Designing a minibinder against a putative pre-16S rRNA nuclease

The target, a putative pre-16S rRNA nuclease from Planctomycetota (possibly one domain of the protein): MATARFIGIDYGVRRIGVAVADAETRIAVPLATLNGRNDVTRDARAMADLGEREAAGSFVVGLPLNMDGSDSLQTTLTRRFAAELERLSGRPVHLHDERLSSFAAEGVMDEAGVRTRDRKGLADRIAAQKILQAFLDAGS

The starting binder, 85 residues long: DDDDDEDDQEELEAIISVFLYFGKREKKYVRRKIKRIRKRGEKVDFKKELGTIDFKDPRTKRRVLLAYKINKRVFKRLKKKKKKQ

Folding the sequences together gives this model.
Amino acid sequence: MATARFIGIDYGVRRIGVAVADAETRIAVPLATLNGRNDVTRDARAMADLGEREAAGSFVVGLPLNMDGSDSLQTTLTRRFAAELERLSGRPVHLHDERLSSFAAEGVMDEAGVRTRDRKGLADRIAAQKILQAFLDAGS
Amino acid sequence: DDDDDEDDQEELEAIISVFLYFGKREKKYVRRKIKRIRKRGEKVDFKKELGTIDFKDPRTKRRVLLAYKINKRVFKRLKKKKKKQ
């Protein structure tokens, strides 16, 4: 009976933000920012490998719907990424509607006074953290 | 190649990781600490300073302190992997 982790993901074509939470604590923290490979399957393979290294029991992927609830191109790519990740990892992948959270990572860094030069992919990791924490707080 | 800058970045990222759990008062306090770290180049014992914040909800305090601790452990692990490359 291994303690499983949740991996939160802010999927983007150029950058992929990653966060992690232990199942026991259910506290999300930033983990990594990966470079996108402009190939959904290669991105999903990289994430499945990361999940294995982190002992992931499941993944949570932010779903970037348009504000009216319709799919954008990014939404479609994200759904494909999630499907490939589930197939390659053998683990459940949950899609989390990002419209349920109004918290912007750039706003957090602005409030904290983080200079642009210090933001080295941090915004992507914080976005993933927010996605994962919102999912966990909703009771799953 | 400034090793002290890496330690300051680690502390900054740990502070930012817990920011999601703060209200306005806590955010102002954290901004002052970040500004102090940058201006002085000194290492602030943020774990100690987090312990002095008056959180209205003790569960919020627990989450903040755990998130801070976990983030520092994750950052240390990532730093080790970079050196092995």

The site has two neighbouring parts. Binder helix 1, assisted by helix 2, lies against target helices bearing Val108, Ala112, Leu122, Ile126 and Gln129. Binder helix 4 crosses a target loop and strand at Thr25, Ile27 and Val29. All structures and binding changes here are computed predictions, not experimental observations.

Each step makes one mutation in the binder and compares it with the parent sequence, the best design up to that point.

1. Ala67→Ile changes a helix 4 residue that only grazes target Ile27 and Val29. For this variant, we'd expect binding to be much weaker than the parent's. No reliable bound structure emerges, probably because there is too little room for a larger side chain. Alanine stays.

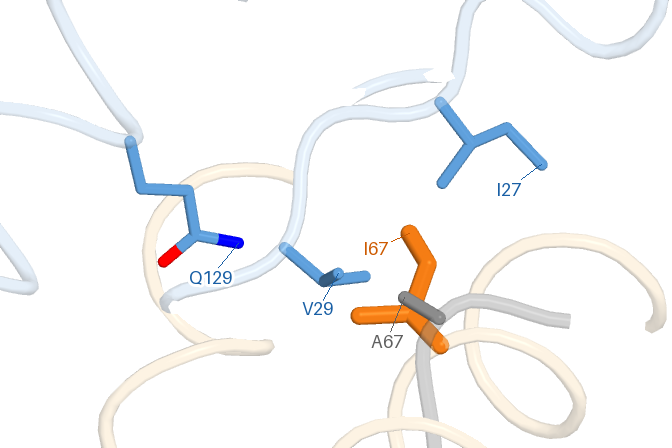
Ala67→Ile near target Ile27, Val29 and Gln129, with the old side chain gray, the new one orange and target residues blue. The close-ups each come from a single predicted structure, whose polar contacts are dashed; the text follows the consensus of the predictions, so the two can differ.

2. Arg63→His replaces a helix 4 arginine that rests on target Ile27 and forms a salt bridge with Asp137. Predicted affinity falls sharply relative to the parent. The model cannot place the variant with confidence. Histidine is shorter and mostly neutral, so it likely supplies neither the reach nor the charge for that bridge. Arginine is kept.

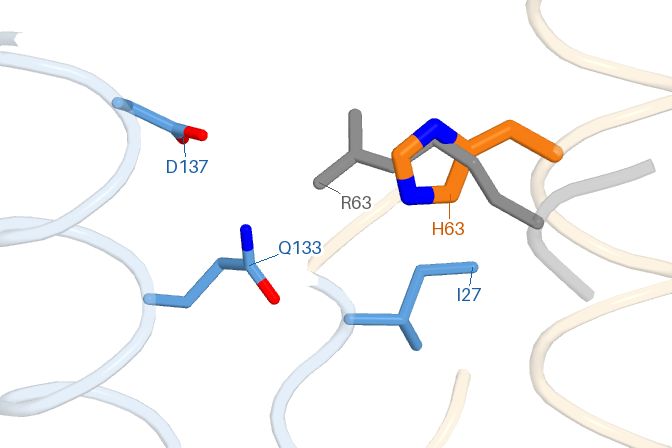
Arg63→His with target Ile27, Gln133 and Asp137.

3. Gln9→Gly removes a helix 1 side chain that hydrogen-bonds to the backbone of target Asp118. The mutation is expected to leave affinity about intact. Glycine makes no lasting contact, which suggests that this bond is dispensable. With nothing gained, the parent stands.

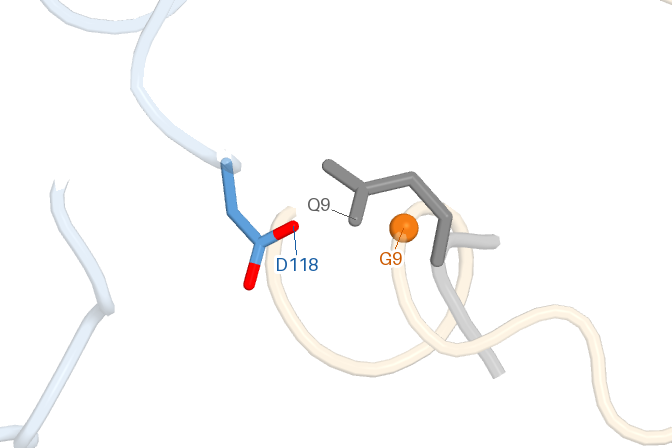
Gln9→Gly beside target Asp118.

4. Arg73→Tyr alters a helix 4 residue in marginal contact with target Asp22. We'd expect binding on par with the parent's. Tyrosine finds no steady partner, although binder Arg38 gains a hydrogen bond to the backbone of target Ala112. Position 73 appears peripheral, and the mutation is not adopted.

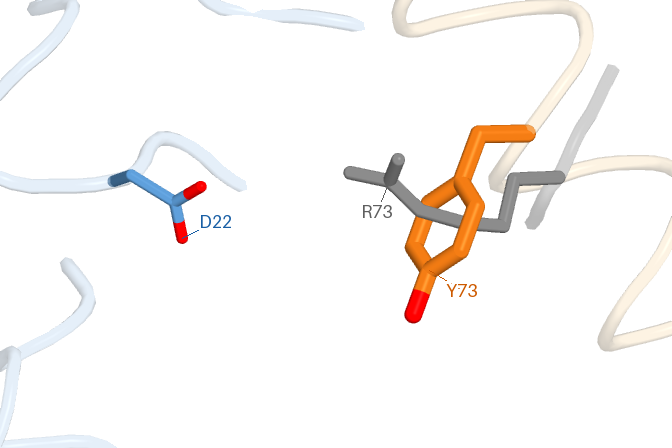
Arg73→Tyr near target Asp22.

5. Lys27→Met changes a helix 2 residue that brushes target Phe103 and Glu111. Computed affinity increases over the parent's. Methionine has no persistent target contact here, so the contacts do not explain the gain; an uncharged chain may simply sit more comfortably near Phe103. Met27 joins the parent sequence.

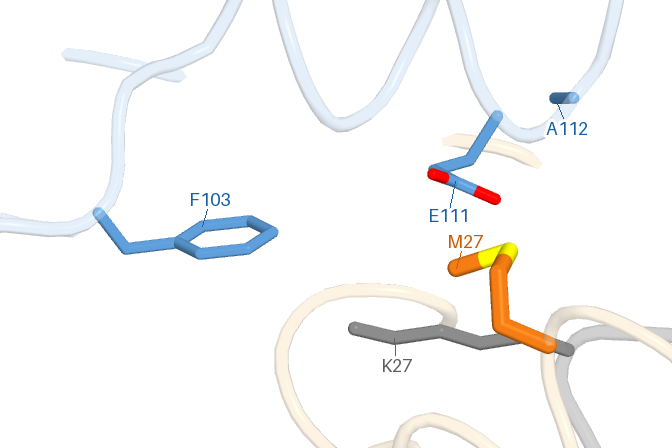
Lys27→Met with target Phe103, Glu111 and Ala112.

6. Leu66→Val shortens a helix 4 side chain lying against target Ile27. This is expected to lower affinity greatly. Valine still touches Ile27, but binder Ile70 loses target Thr25 and Ile27, and binder Leu78 loses target Leu31. Leucine's shape seems to seat the whole helix, and it is retained.

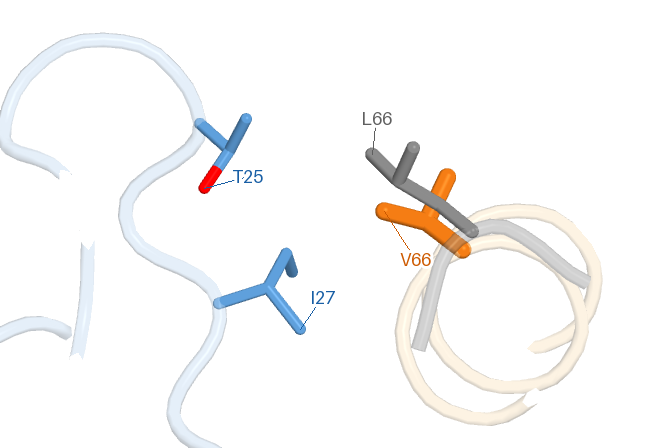
Leu66→Val with target Thr25 and Ile27.

7. Tyr21→Asn replaces a helix 1 tyrosine that packs against target Gln133 and hydrogen-bonds to both that residue and the backbone of Ala28. We'd expect far weaker binding than the parent's. No dependable complex is predicted. Asparagine can form hydrogen bonds, but presumably lacks the length and ring surface needed here. Tyrosine stays.

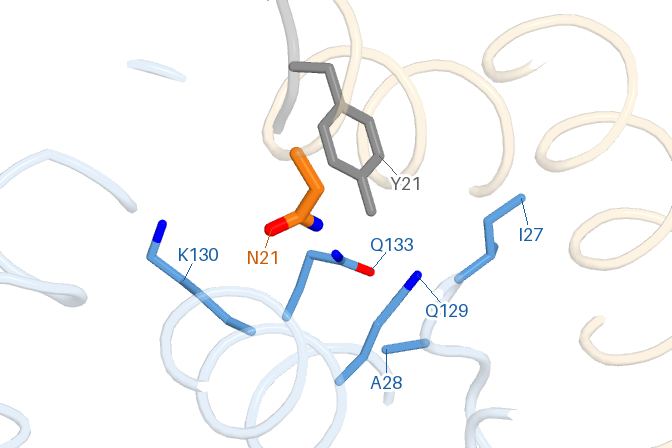
Tyr21→Asn among target Ile27, Ala28, Gln129, Lys130 and Gln133.

8. Leu20→Arg changes a helix 1 residue nestled among target Phe103, Gln129, Lys130 and Gln133. Modelled affinity drops steeply, and the variant has no convincing binding mode. A long, positive side chain would probably be costly to bury beside Lys130. The parent is unchanged.

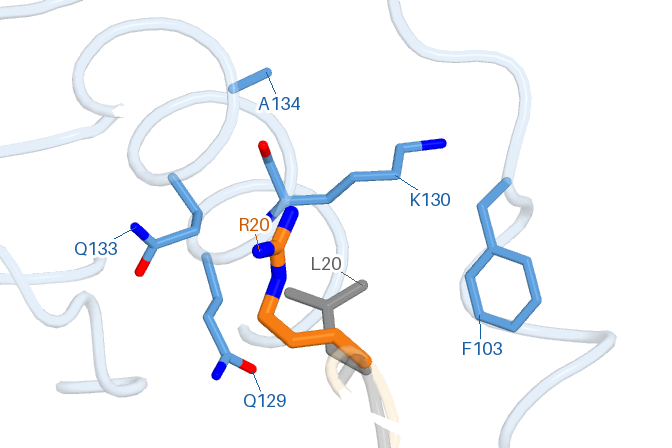
Leu20→Arg, overlaid on the parent's pose, with target Phe103, Gln129, Lys130, Gln133 and Ala134.

9. Leu20→Ile puts an isomer of leucine among the same four target residues. The mutation is expected to reduce affinity severely. Again the binder cannot be confidently positioned. Size and hydrophobicity are conserved, so branching next to the backbone is a plausible cause. Leucine remains.

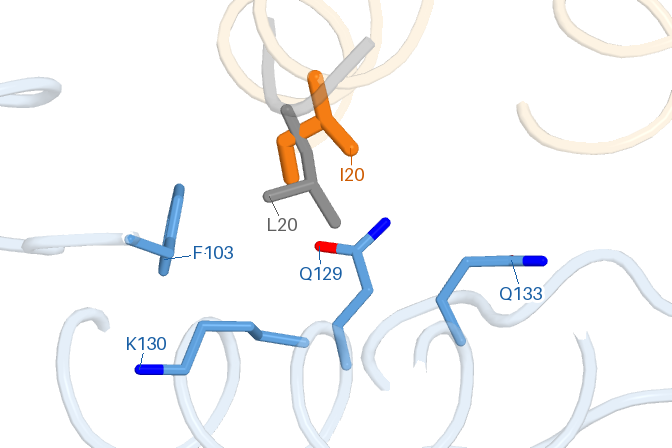
Leu20→Ile with target Phe103, Gln129, Lys130 and Gln133.

10. Ser17→Leu enlarges a helix 1 residue that sits against target Pro30 and hydrogen-bonds through its backbone to Gln129. We'd expect binding to be much weaker than the parent's. No trustworthy pose results. The helix approaches the target closely here, and leucine probably does not fit. Serine is kept.

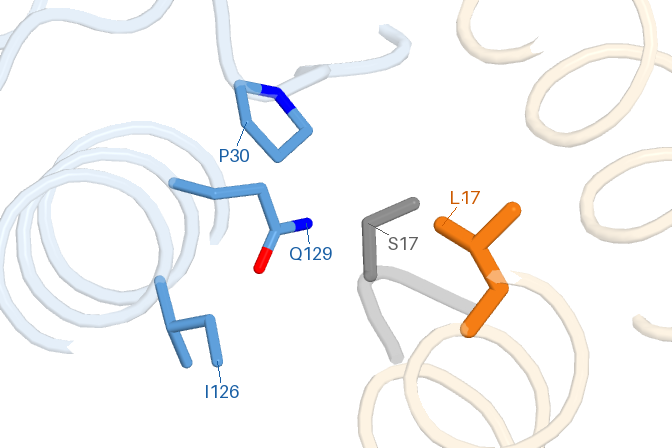
Ser17→Leu with target Pro30, Ile126 and Gln129.

11. Ser17→Val places a smaller hydrophobic group at that same contact with target Pro30 and Gln129. Predicted affinity is far below the parent's, again without a reliable complex. Together, the two substitutions suggest a need for a small side chain, perhaps also a polar one. The mutation is discarded.

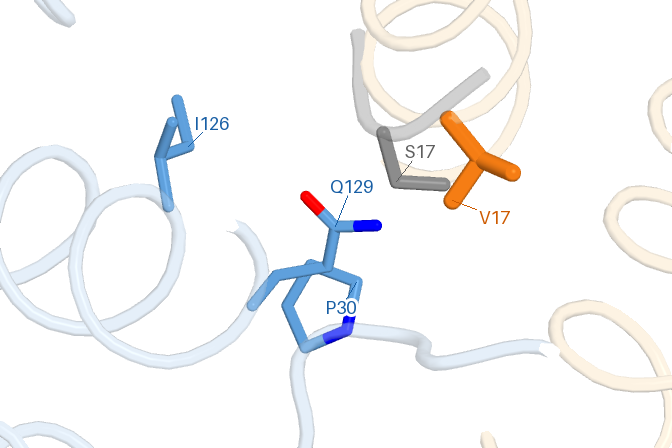
Ser17→Val with target Pro30, Ile126 and Gln129.

12. Leu20→Phe brings a ring to leucine's place among target Phe103, Gln129, Lys130 and Gln133. This is expected to lower affinity. Phenylalanine keeps all four partners, so lost contacts cannot explain the decline; its flat bulk may just fit less well. Leucine stays.

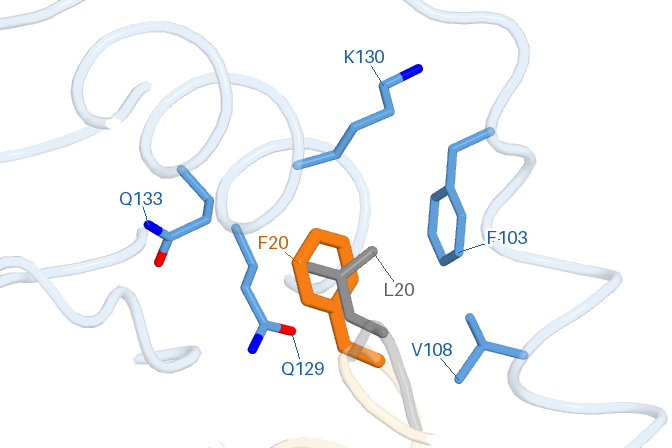
Leu20→Phe with target Phe103, Val108, Gln129, Lys130 and Gln133.

13. Leu66→His exchanges the leucine on target Ile27 for a polar ring. We'd expect far weaker binding than the parent's. The model finds no secure placement. Taken with the valine result, this suggests that the position needs leucine's combination of reach and hydrophobicity, and the parent stands.

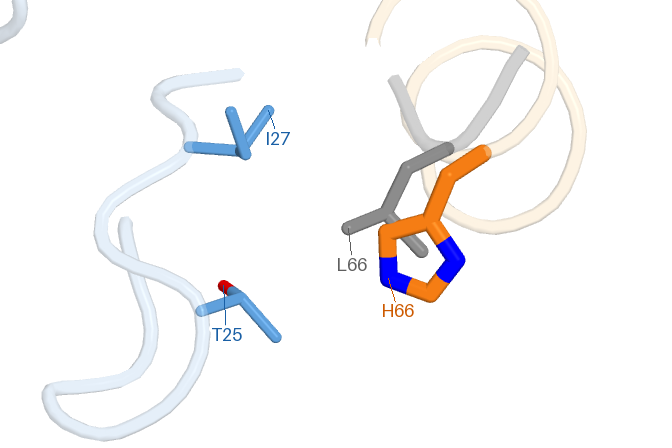
Leu66→His, overlaid on the parent's pose, with target Thr25 and Ile27.

14. Phe19→Met changes a helix 1 residue packed against target Val108. Computed affinity rises relative to the parent. Methionine keeps Val108 and also reaches target Phe103, while binder Glu13 gains contact with target Pro30 and binder Ser17 gains a hydrogen bond to target Gln129. The flexible chain may let helix 1 settle more snugly. Met19 is carried forward alongside Met27.

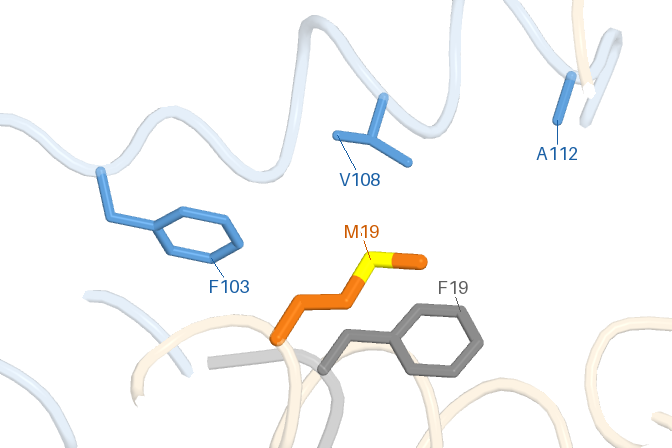
Phe19→Met with target Phe103, Val108 and Ala112.

15. Ala67→Phe puts an aromatic ring where alanine lightly touches target Ile27 and Val29. The mutation is expected to cut affinity sharply. As with isoleucine, no credible bound structure is obtained, which supports the idea of a tight gap. Alanine is retained.

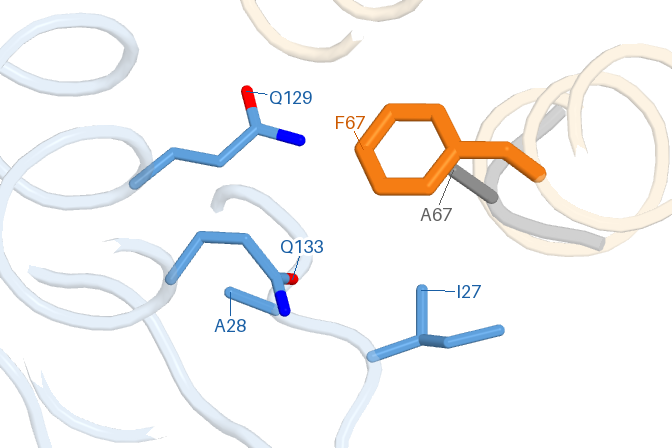
Ala67→Phe with target Ile27, Ala28, Gln129 and Gln133.

16. Leu20→Pro replaces the leucine that now contacts target Phe103, Gln129 and Lys130. We'd expect weaker binding than the parent's. Proline keeps Phe103 and Lys130 but loses Gln129. Binder Gln9 and Ser17 also lose hydrogen bonds to target Asp118 and Gln129, and binder Glu13 leaves target Pro30. Proline may distort helix 1, though the contacts do not explain why isoleucine fares worse still. Leucine remains.

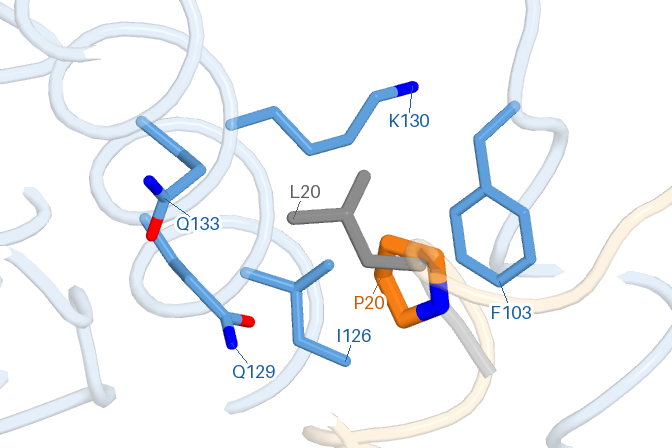
Leu20→Pro with target Phe103, Ile126, Gln129, Lys130 and Gln133.

17. Asp8→His changes a helix 1 residue with no lasting target contact. Predicted affinity increases over the parent's. Histidine makes no steady contact either, and binder Arg38 loses a hydrogen bond to the backbone of target Ala112, so the contacts offer no explanation. Removing a charge from the binder's very acidic N-terminus might help indirectly. His8 enters the parent sequence.

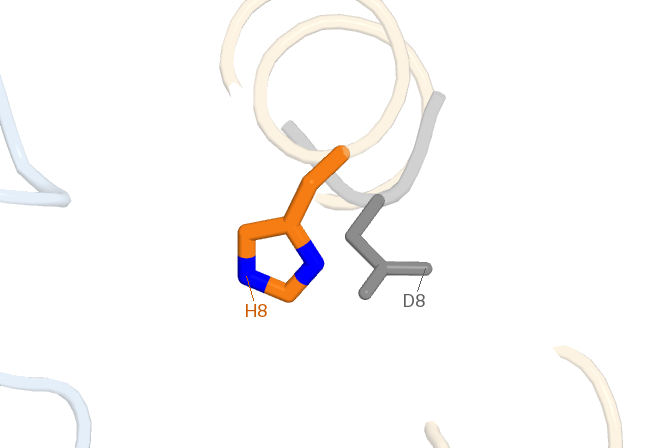
Asp8→His, with no target residue near enough to show.

18. Gln9→Leu replaces a glutamine that hydrogen-bonds to the backbone of target Asp118 and now also lies against Asp118 and Lys120. This is expected to lower affinity. Leucine retains only the packing on Asp118, while binder Ile16 loses target Leu122 and binder Val44 loses target Ala112. Since glycine is tolerated in step 3, the likelier problem is hydrophobic bulk at a charged edge, rather than the missing hydrogen bond. Glutamine stays.

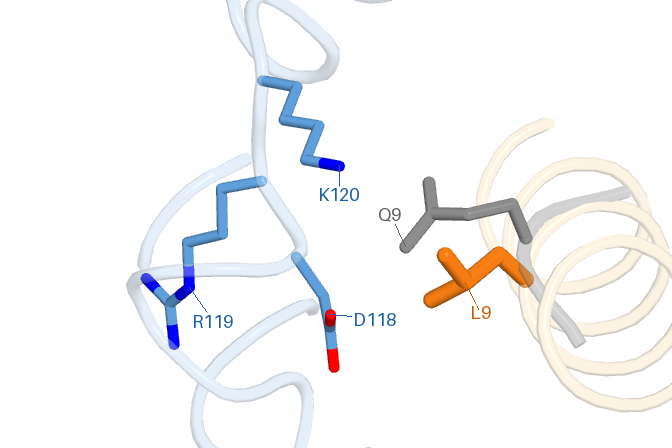
Gln9→Leu with target Asp118, Arg119 and Lys120.

The best design carries Asp8→His + Phe19→Met + Lys27→Met. It has a confidently modelled interface and is predicted to bind much more strongly than the starting binder.

Its sequence: DDDDDEDHQEELEAIISVMLYFGKREMKYVRRKIKRIRKRGEKVDFKKELGTIDFKDPRTKRRVLLAYKINKRVFKRLKKKKKKQ

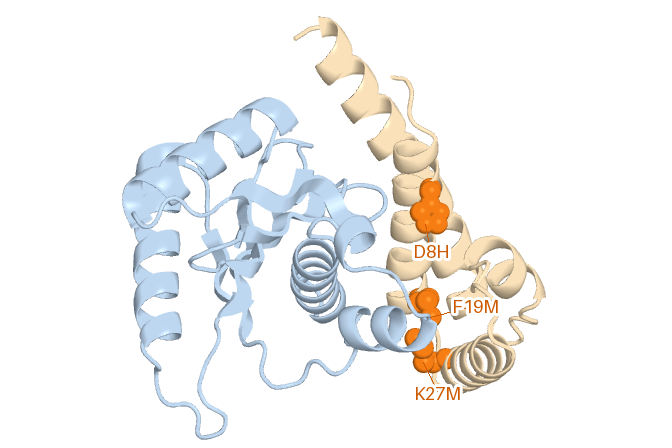
The final complex, with the target pale blue, the binder pale orange and the side chains that differ from the start as orange spheres.

What does this target want from a binder? On helix 1, the predictions favor a small serine at 17 against target Pro30 and Gln129, leucine at 20 between target Phe103 and Lys130, and tyrosine at 21 to reach target Ala28 and Gln133. They prefer methionine to phenylalanine at 19, and to lysine at 27 on helix 2; both methionines touch target Phe103 in the final model. Binder Leu12 and Ile16 add hydrophobic packing around target Leu122, and binder Glu13 pairs with target Arg125, though these positions are untested.

On helix 4, the predictions favor arginine at 63 for target Asp137, leucine at 66 on target Ile27, and a residue as small as alanine at 67. Away from the core, position 73 tolerates tyrosine, position 9 tolerates glycine, and position 8 does better with histidine than aspartate.

The models argue against extra bulk at 17 or 67, shorter side chains at 21, 63 or 66, a polar ring at 66, leucine at 9, and every replacement tried for Leu20. At the core of this interface, shape appears to matter so much that even a conservative swap can carry a large predicted cost.